Interviewer: What surface does this minibinder cover?

Designer: Part of a copper transporter from Alcaligenaceae, possibly a single domain. The 63-residue binder lays two helices and their connecting loop over a proline-rich target loop and neighbouring strands. Structures and changes in binding alike are predictions here, not measurements.

Interviewer: The target sequence is: MNKLIVAAMLSLGGAAFSCFAHGTHQHTQAPADAEVSSTLKVSGCWIRSLPAPAPSAGYFIIENSGKTDAKLQSAASATYGMVMLHQTTHKDGMSRMSETHDVAIPAQGRLEFKPGGYHAMLEQPHAAPAIGSQVAIDFFFDTGEKAMAQCEVKPANTQAH

The starting binder is: QPPPGELTRKTLREYIEAFKTEEFRSPSVVRRFIAYLREQIKRANASTRRMILALIRAMERAQ

In silico complex, binder last:
């Protein structure tokens, strides 16, 4: 019997940790660890929706009224099986899209996720959300806090102005 | 729950509009989506097939 069997006995006592063995997000998604922020707020959230398998895109404004810098690390939604943060950049007349992490929102500042810049890629919808409906998205920060938004679902031809 | 055998012209027009934005041009997304479109050609009528091929060519040129 090796030392790992003793650790397995301790994890049996924490049946909630079985979700930890299944997912990589147990420590980042534990309910007790993700407090709703009073200073990090998300507004103007909308989704340019497309039928699967094409990805949908999310756009929003993050405001930080706090005294410390924050970084957006991830986002999640019950409607989409995968949410990724992306940045579009332009180099030599070519557009490049890359996944981004730790998107900075300065103290007393804001960051806009808008078409042609930062955005959320929303994939694997459980069911296609209706145009005009609201989809909840949770945003998780390096501070251990979260912000929540209701995001209006809009048609694929929607233009940001 | 209609069968997924044919990509509709309405849906295809939505994809064409979305491709005009840069957000849907990630190389991994584009490769996955082109593969999907090539499978849909096998089920498409002649006019829908021409639209799908035009979209594939536009996506390939943008890479």
């Amino acid at each position: 019997m090796n030392k790992l069997i003793v650790a397995a006995m301790l994890s049996l006592g924490g049946a909630a940790f079985s979700c930890f063995a299944h997912g990589t997000h147990q420590h980042t998604q534990a309910p007790a660890d993700a407090e709703v922020s009073s200073t990090l707020k998300v507004s103007g959230c909308w989704i340019r929706s497309l039928p699967a398998p094409a990805p949908s895109a999310g756009y929003f404004i993050i405001e930080n009224s706090g005294k410390t810098d924050a970084k957006l690390q991830s986002a999640a939604s019950a409607t989409y099986g995968m949410v990724m943060l992306h940045q579009t950049t332009h180099k030599d007349g070519m557009s490049r899209m890359s996944e981004t992490h730790d998107v900075a929102i300065p103290a007393q500042g804001r960051l806009e996720f808008k078409p042609g810049g930062y955005h959320a890629m929303l994939e694997q919808p459980h069911a296609a959300p209706a145009i005009g409906s609201q989809v909840a998205i949770d945003f998780f920060f390096d501070t251990g806090e979260k912000a929540m938004a209701q995001c209006e679902v809009k048609p694929a031809n929607t233009q940001a102005h | 729950q209609p069968p997924p055998g044919e990509l509709t012209r309405k849906t295809l027009r939505e994809y064409i509009e979305a491709f005009k934005t840069e957000e849907f041009r990630s190389p991994s997304v584009v490769r996955r989506f082109i593969a999907y479109l090539r499978e849909q050609i096998k089920r498409a009528n002649a006019s829908t097939r021409r639209m799908i091929l035009a979209l594939i060519r536009a996506m390939e040129r943008a890479q």

The first trial is Y15K. Binder Y15, in the first helix, hydrogen-bonds to the target backbone at P51 and A52 and rests against P51 and A54. What happens?

Designer: A large predicted loss, with no reliable placement of the binder. Lysine probably cannot reproduce the ring's fit against that loop.

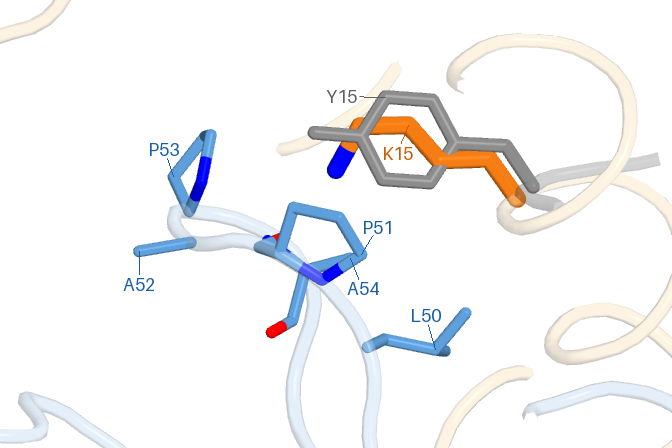
Y15K laid onto the earlier pose beside target L50 to A54, with the old side chain gray, the new one orange and target residues blue. In every panel, a dashed line is a polar contact in that particular model; the text follows the consensus of the predictions, so the two can differ.

Interviewer: What about S26E, where the binder's loop serine touches target M97?

Designer: It is predicted to be tolerated, without displacing the incumbent, our best design so far. Glutamate adds contact with target H86, perhaps offset by binder E22 losing its hydrogen bond to H90 and binder E23 its salt bridge to R48.

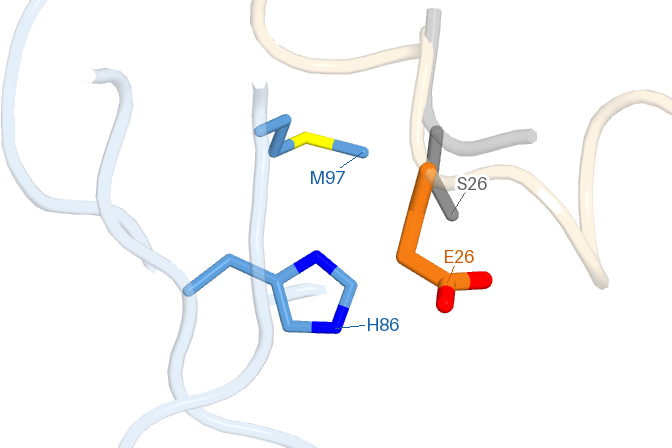
S26E beside target H86 and M97.

Interviewer: And Y15R, replacing the tyrosine on target P51, A52 and A54?

Designer: Predicted binding is far weaker, and no dependable pose emerges. Like lysine, arginine seems too flexible and charged for this nonpolar patch.

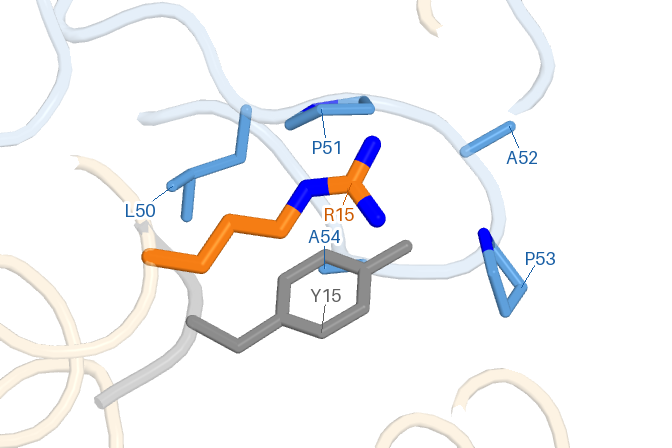
Y15R beside target L50 to A54.

Interviewer: Next is F24Y+S26D. In the binder's loop, F24 lies against target L50 and P55, and S26 against M97.

Designer: The modelled interface improves, and this pair becomes the incumbent. Y24 additionally reaches target A57 and M121 and hydrogen-bonds to the P55 and A57 backbone. D26 stays on M97, while binder E23 loses its R48 salt bridge. The tyrosine's wider reach may help, but neither swap is tested alone.

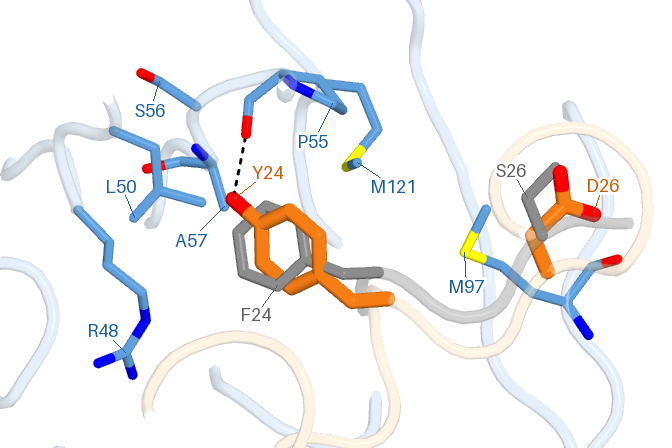
F24Y+S26D among target L50, P55, A57, M97 and M121.

Interviewer: How about E17D+E23S? Binder E17 touches target A156 and N157, while E23 hydrogen-bonds to target Y59 and lies against Y59, P115 and H119.

Designer: Together they are predicted to be damaging. D17 keeps both neighbours, but S23 only grazes target Y59 and M97, and the binder shifts. Serine may be too short.

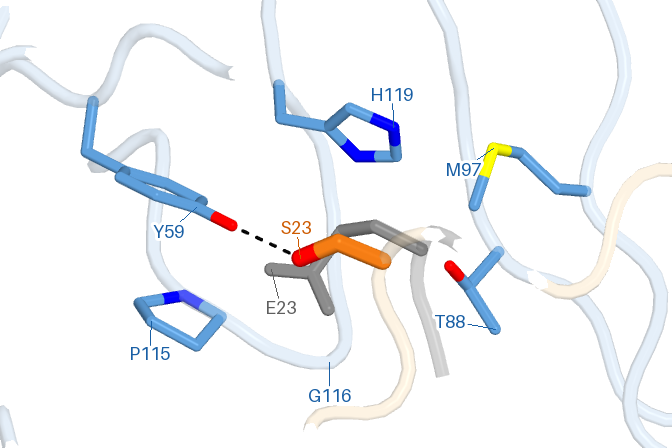
E23S near target Y59, M97, P115 and H119.

Interviewer: And E23S alone, at that same contact with target Y59, P115 and H119?

Designer: Predicted binding is weaker. The binder moves and serine merely brushes target M97, so this swap suffices for a loss, probably through lost reach.

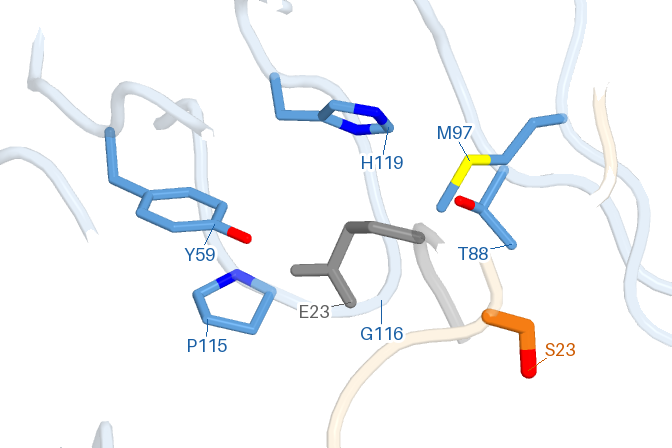
E23S alone, with target Y59, M97, P115 and H119.

Interviewer: What of E17D alone, beside target A156 and N157?

Designer: The prediction is essentially unchanged, so the incumbent stays. D17 touches N157, and binder D26 gains a hydrogen bond to target H86. A shorter acid appears adequate.

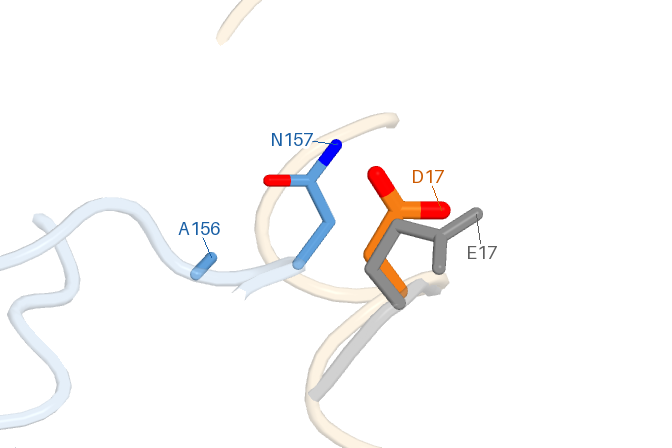
E17D beside target A156 and N157.

Interviewer: E23I puts a branched hydrocarbon where glutamate meets target Y59, P115 and H119. The result?

Designer: The modelled interface deteriorates. I23 touches target A57 instead, binder Y24 loses that contact, and binder R25 meets M97. Isoleucine cannot supply glutamate's hydrogen bond, which may contribute.

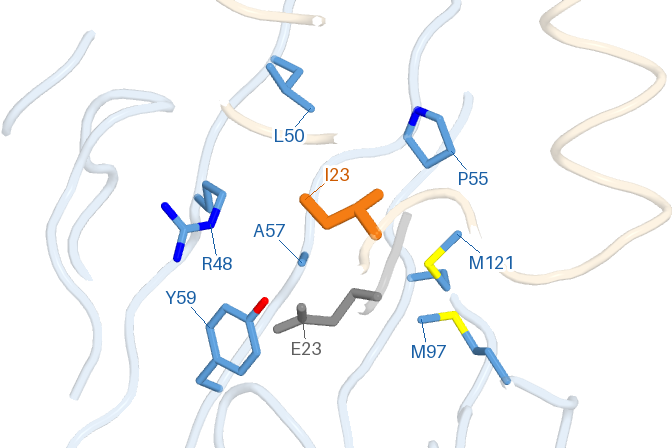
E23I among target A57, Y59, M97 and M121.

Interviewer: Now Y15V+Y36L. Binder Y15 holds target P51, A52 and A54, and Y36, in the second helix, rests on P53.

Designer: That brings a predicted loss. V15 touches P51 without the backbone hydrogen bonds, and L36 meets target P55 and E123 in a shifted pose. Removing both rings probably loosens the hold on the proline-rich loop, though their shares are unclear.

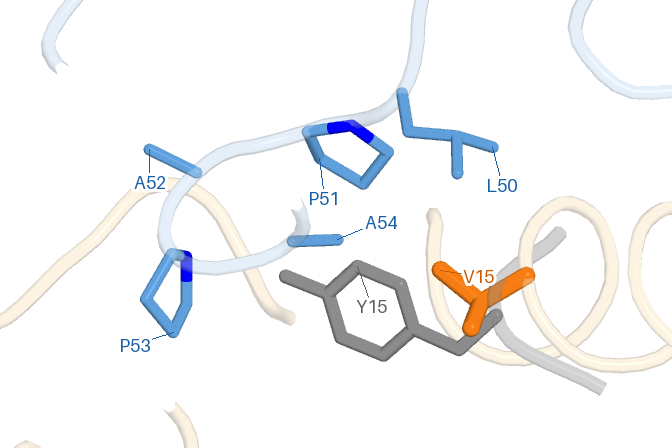
Y15V beside target L50 to A54.

Interviewer: What does E23K do, reversing the charge beside target Y59, P115 and H119?

Designer: It is predicted to be severely damaging, and the binder finds no convincing position. A positive charge may be unwelcome near target R48, and lysine cannot accept hydrogen bonds as glutamate does.

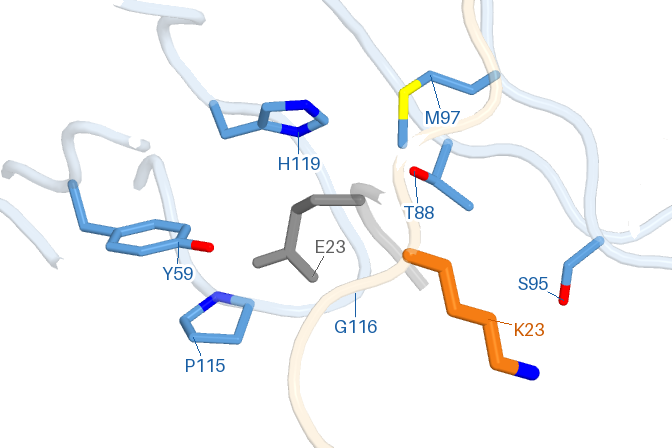
E23K near target Y59, P115, G116 and H119.

Interviewer: And E17N, removing the charge beside target A156 and N157?

Designer: Binding is predicted to weaken. N17 has no lasting target contact, and binder Y24 loses target A57, although D26 gains a hydrogen bond to H86. Since similarly sized aspartate is tolerated, the charge may matter.

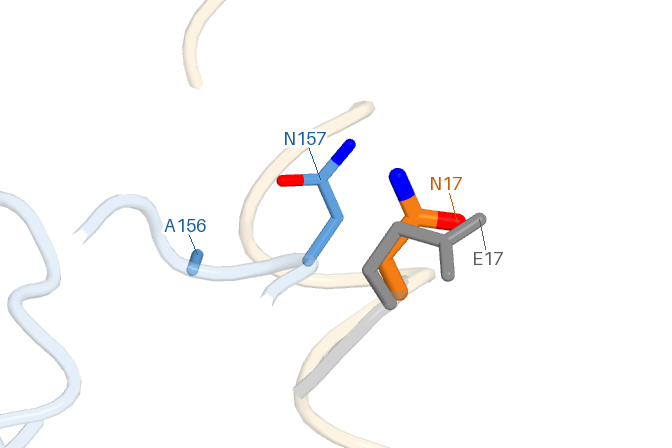
E17N beside target A156 and N157.

Interviewer: E14D+A18E changes the first helix, where E14 touches target P51 and A156, and A18 touches L50. How does it fare?

Designer: The modelled interface deteriorates sharply. E18 forms a salt bridge with target R48, but D14 loses P51 and binder Y24 loses A57. Glutamate may crowd the space around L50, though either swap could be responsible.

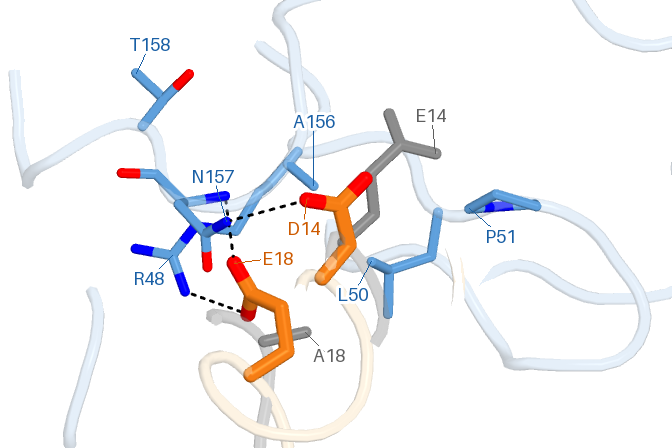
E14D+A18E with target R48, L50, P51 and A156.

Interviewer: What about F33M, in the second helix, where phenylalanine rests on target A54?

Designer: A large predicted gain makes it the incumbent. M33 still touches A54. Binder D26 adds a hydrogen bond to the target's M97 backbone, and target M121 exchanges binder Y24 for E23. A flexible side chain may let the binder settle better, but the contacts hardly explain the gain's size.

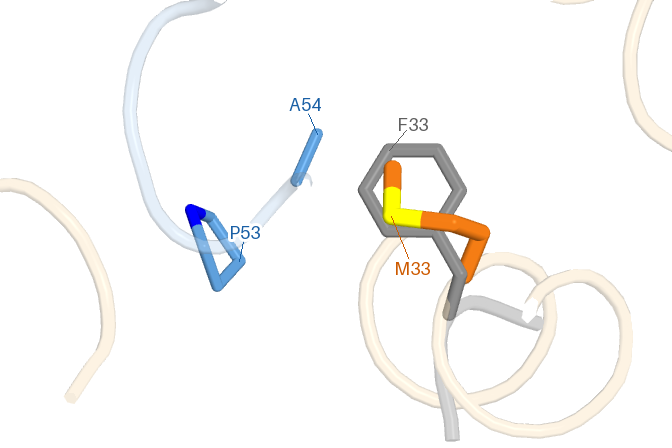
F33M beside target P53 and A54.

Interviewer: Then Y36E, replacing the ring on target P53?

Designer: Predicted binding is much weaker. E36 still touches P53, but a carboxylate is probably a poor substitute for an aromatic face against proline.

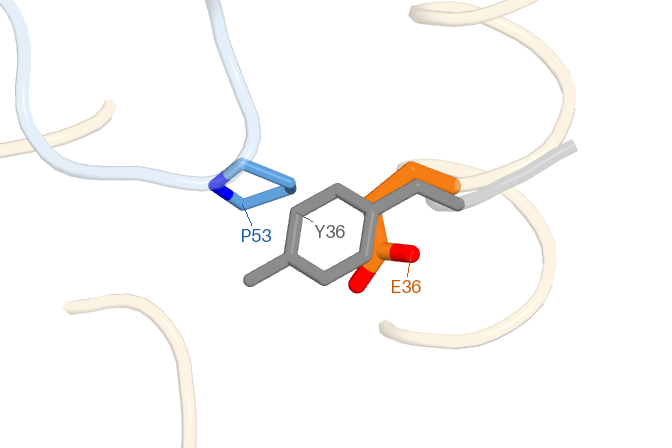
Y36E beside target P53.

Interviewer: How about P3L+E17D? Binder P3 touches target P53, and E17 touches A156 and N157.

Designer: The pair is predicted to be tolerated, with no real change, and is not kept. L3 meets target A52 and D17 retains both neighbours, suggesting an even trade.

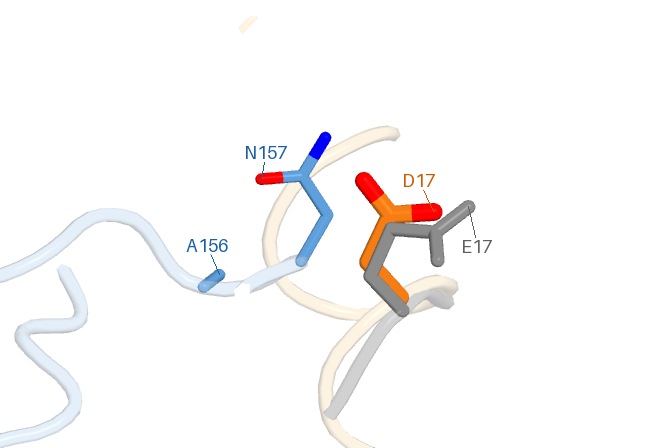
E17D with target A156 and N157.

Interviewer: Next, Y15N+E23N. Binder Y15 holds target P51, A52 and A54. E23 now hydrogen-bonds to target Y59 and the G116 backbone, also touching H119 and M121.

Designer: A predicted loss follows. In a shifted pose, N15 hydrogen-bonds to the P51, A52 and A54 backbone, while N23 only skims target S95. Those bonds apparently cannot make up for losing the ring and the glutamate together.

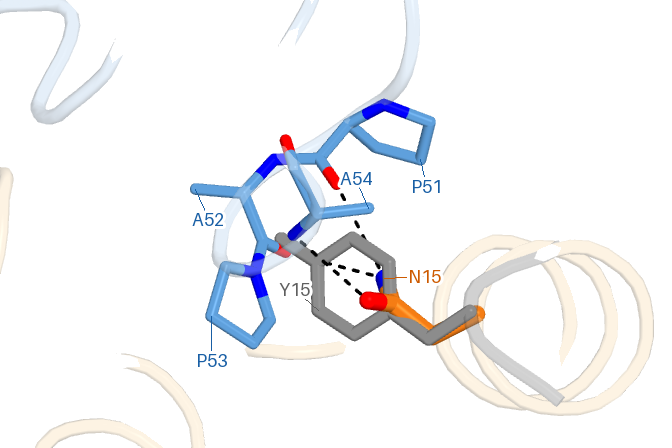
Y15N beside target P51 to A54, with the old binder laid onto the new pose.

Interviewer: And P2A+E23Y? Binder P2 has no stable target contact, while E23 meets Y59, G116, H119 and M121.

Designer: The predicted loss is large. A2 stays uninvolved, and the binder shifts, with Y23 against target R48 and L50 and taking over binder Y24's hydrogen bond to P55. Competition between the neighbouring rings is plausible, though E23Y is not isolated.

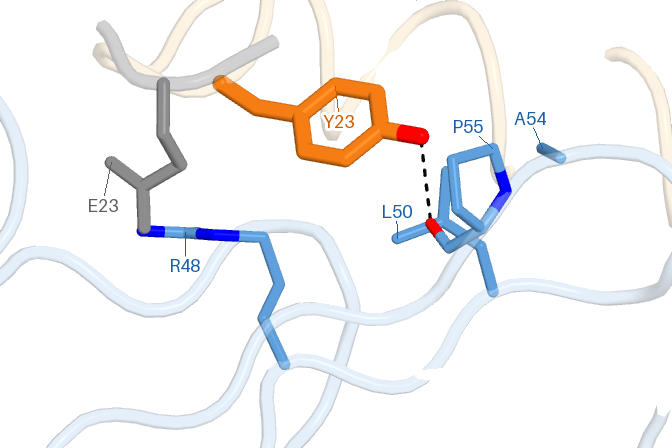
E23Y near target R48, L50, A54 and P55, with the old binder laid onto the new pose.

Interviewer: What about A18G+Y24F? Binder A18 touches target L50. Y24 lies against L50, P55 and A57, hydrogen-bonding to the backbone of the latter two.

Designer: It is predicted to be advantageous and becomes the incumbent. G18 scarcely reaches the target, while F24 nestles among target R48, L50, P55, S56, A57 and M121. Binder E23 loses its hydrogen bond to Y59. Glycine may make room for the ring, but the credit cannot be divided.

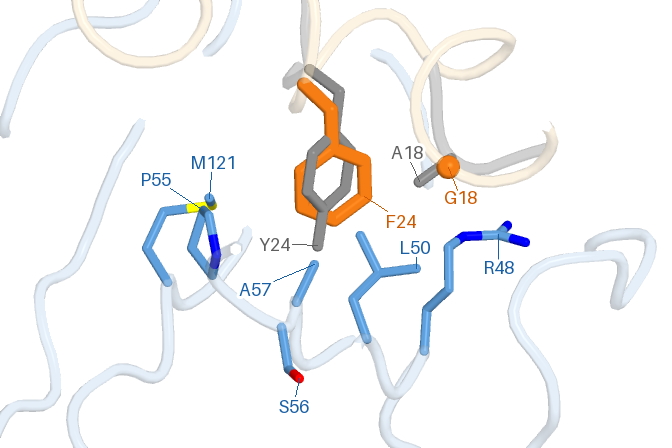
A18G+Y24F among target R48, L50, P55, S56, A57 and M121.

Interviewer: Which design is best overall?

Designer: That one, with far stronger predicted binding than the start and a confidently modelled interface. It carries A18G+S26D+F33M, with position 24 back to phenylalanine: QPPPGELTRKTLREYIEGFKTEEFRDPSVVRRMIAYLREQIKRANASTRRMILALIRAMERAQ

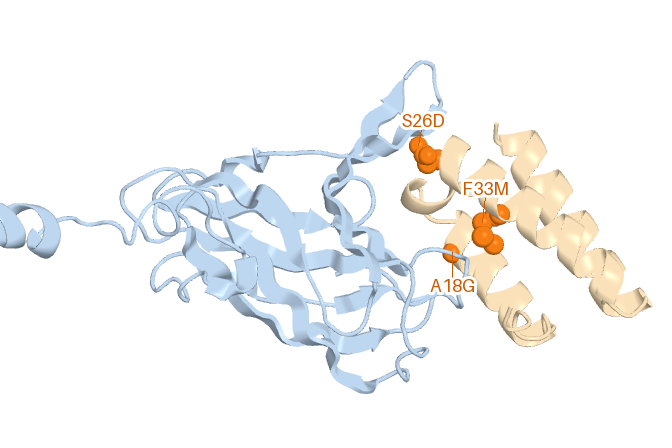
The final complex, with the target pale blue, the binder pale orange and side chains that differ from the start as orange spheres.

Interviewer: So what does this target want from a binder?

Designer: The predictions favor aromatic rings around its proline-rich loop: binder Y15 on target P51 and A54, with hydrogen bonds to the loop backbone, Y36 on P53, and F24 between L50, P55 and M121. They also favor methionine at binder position 33, against target A54, and glutamate at 23, reaching target Y59, G116 and H119.

Either acid suits binder position 17. Glycine at 18 and aspartate at 26 are supported only as parts of pairs. The predictions argue against charged replacements for Y15 or Y36 and against every replacement tried for E23, and they suggest caution with bulk at 18. A new salt bridge or hydrogen bond brings no assured predicted gain when the surrounding packing is disturbed.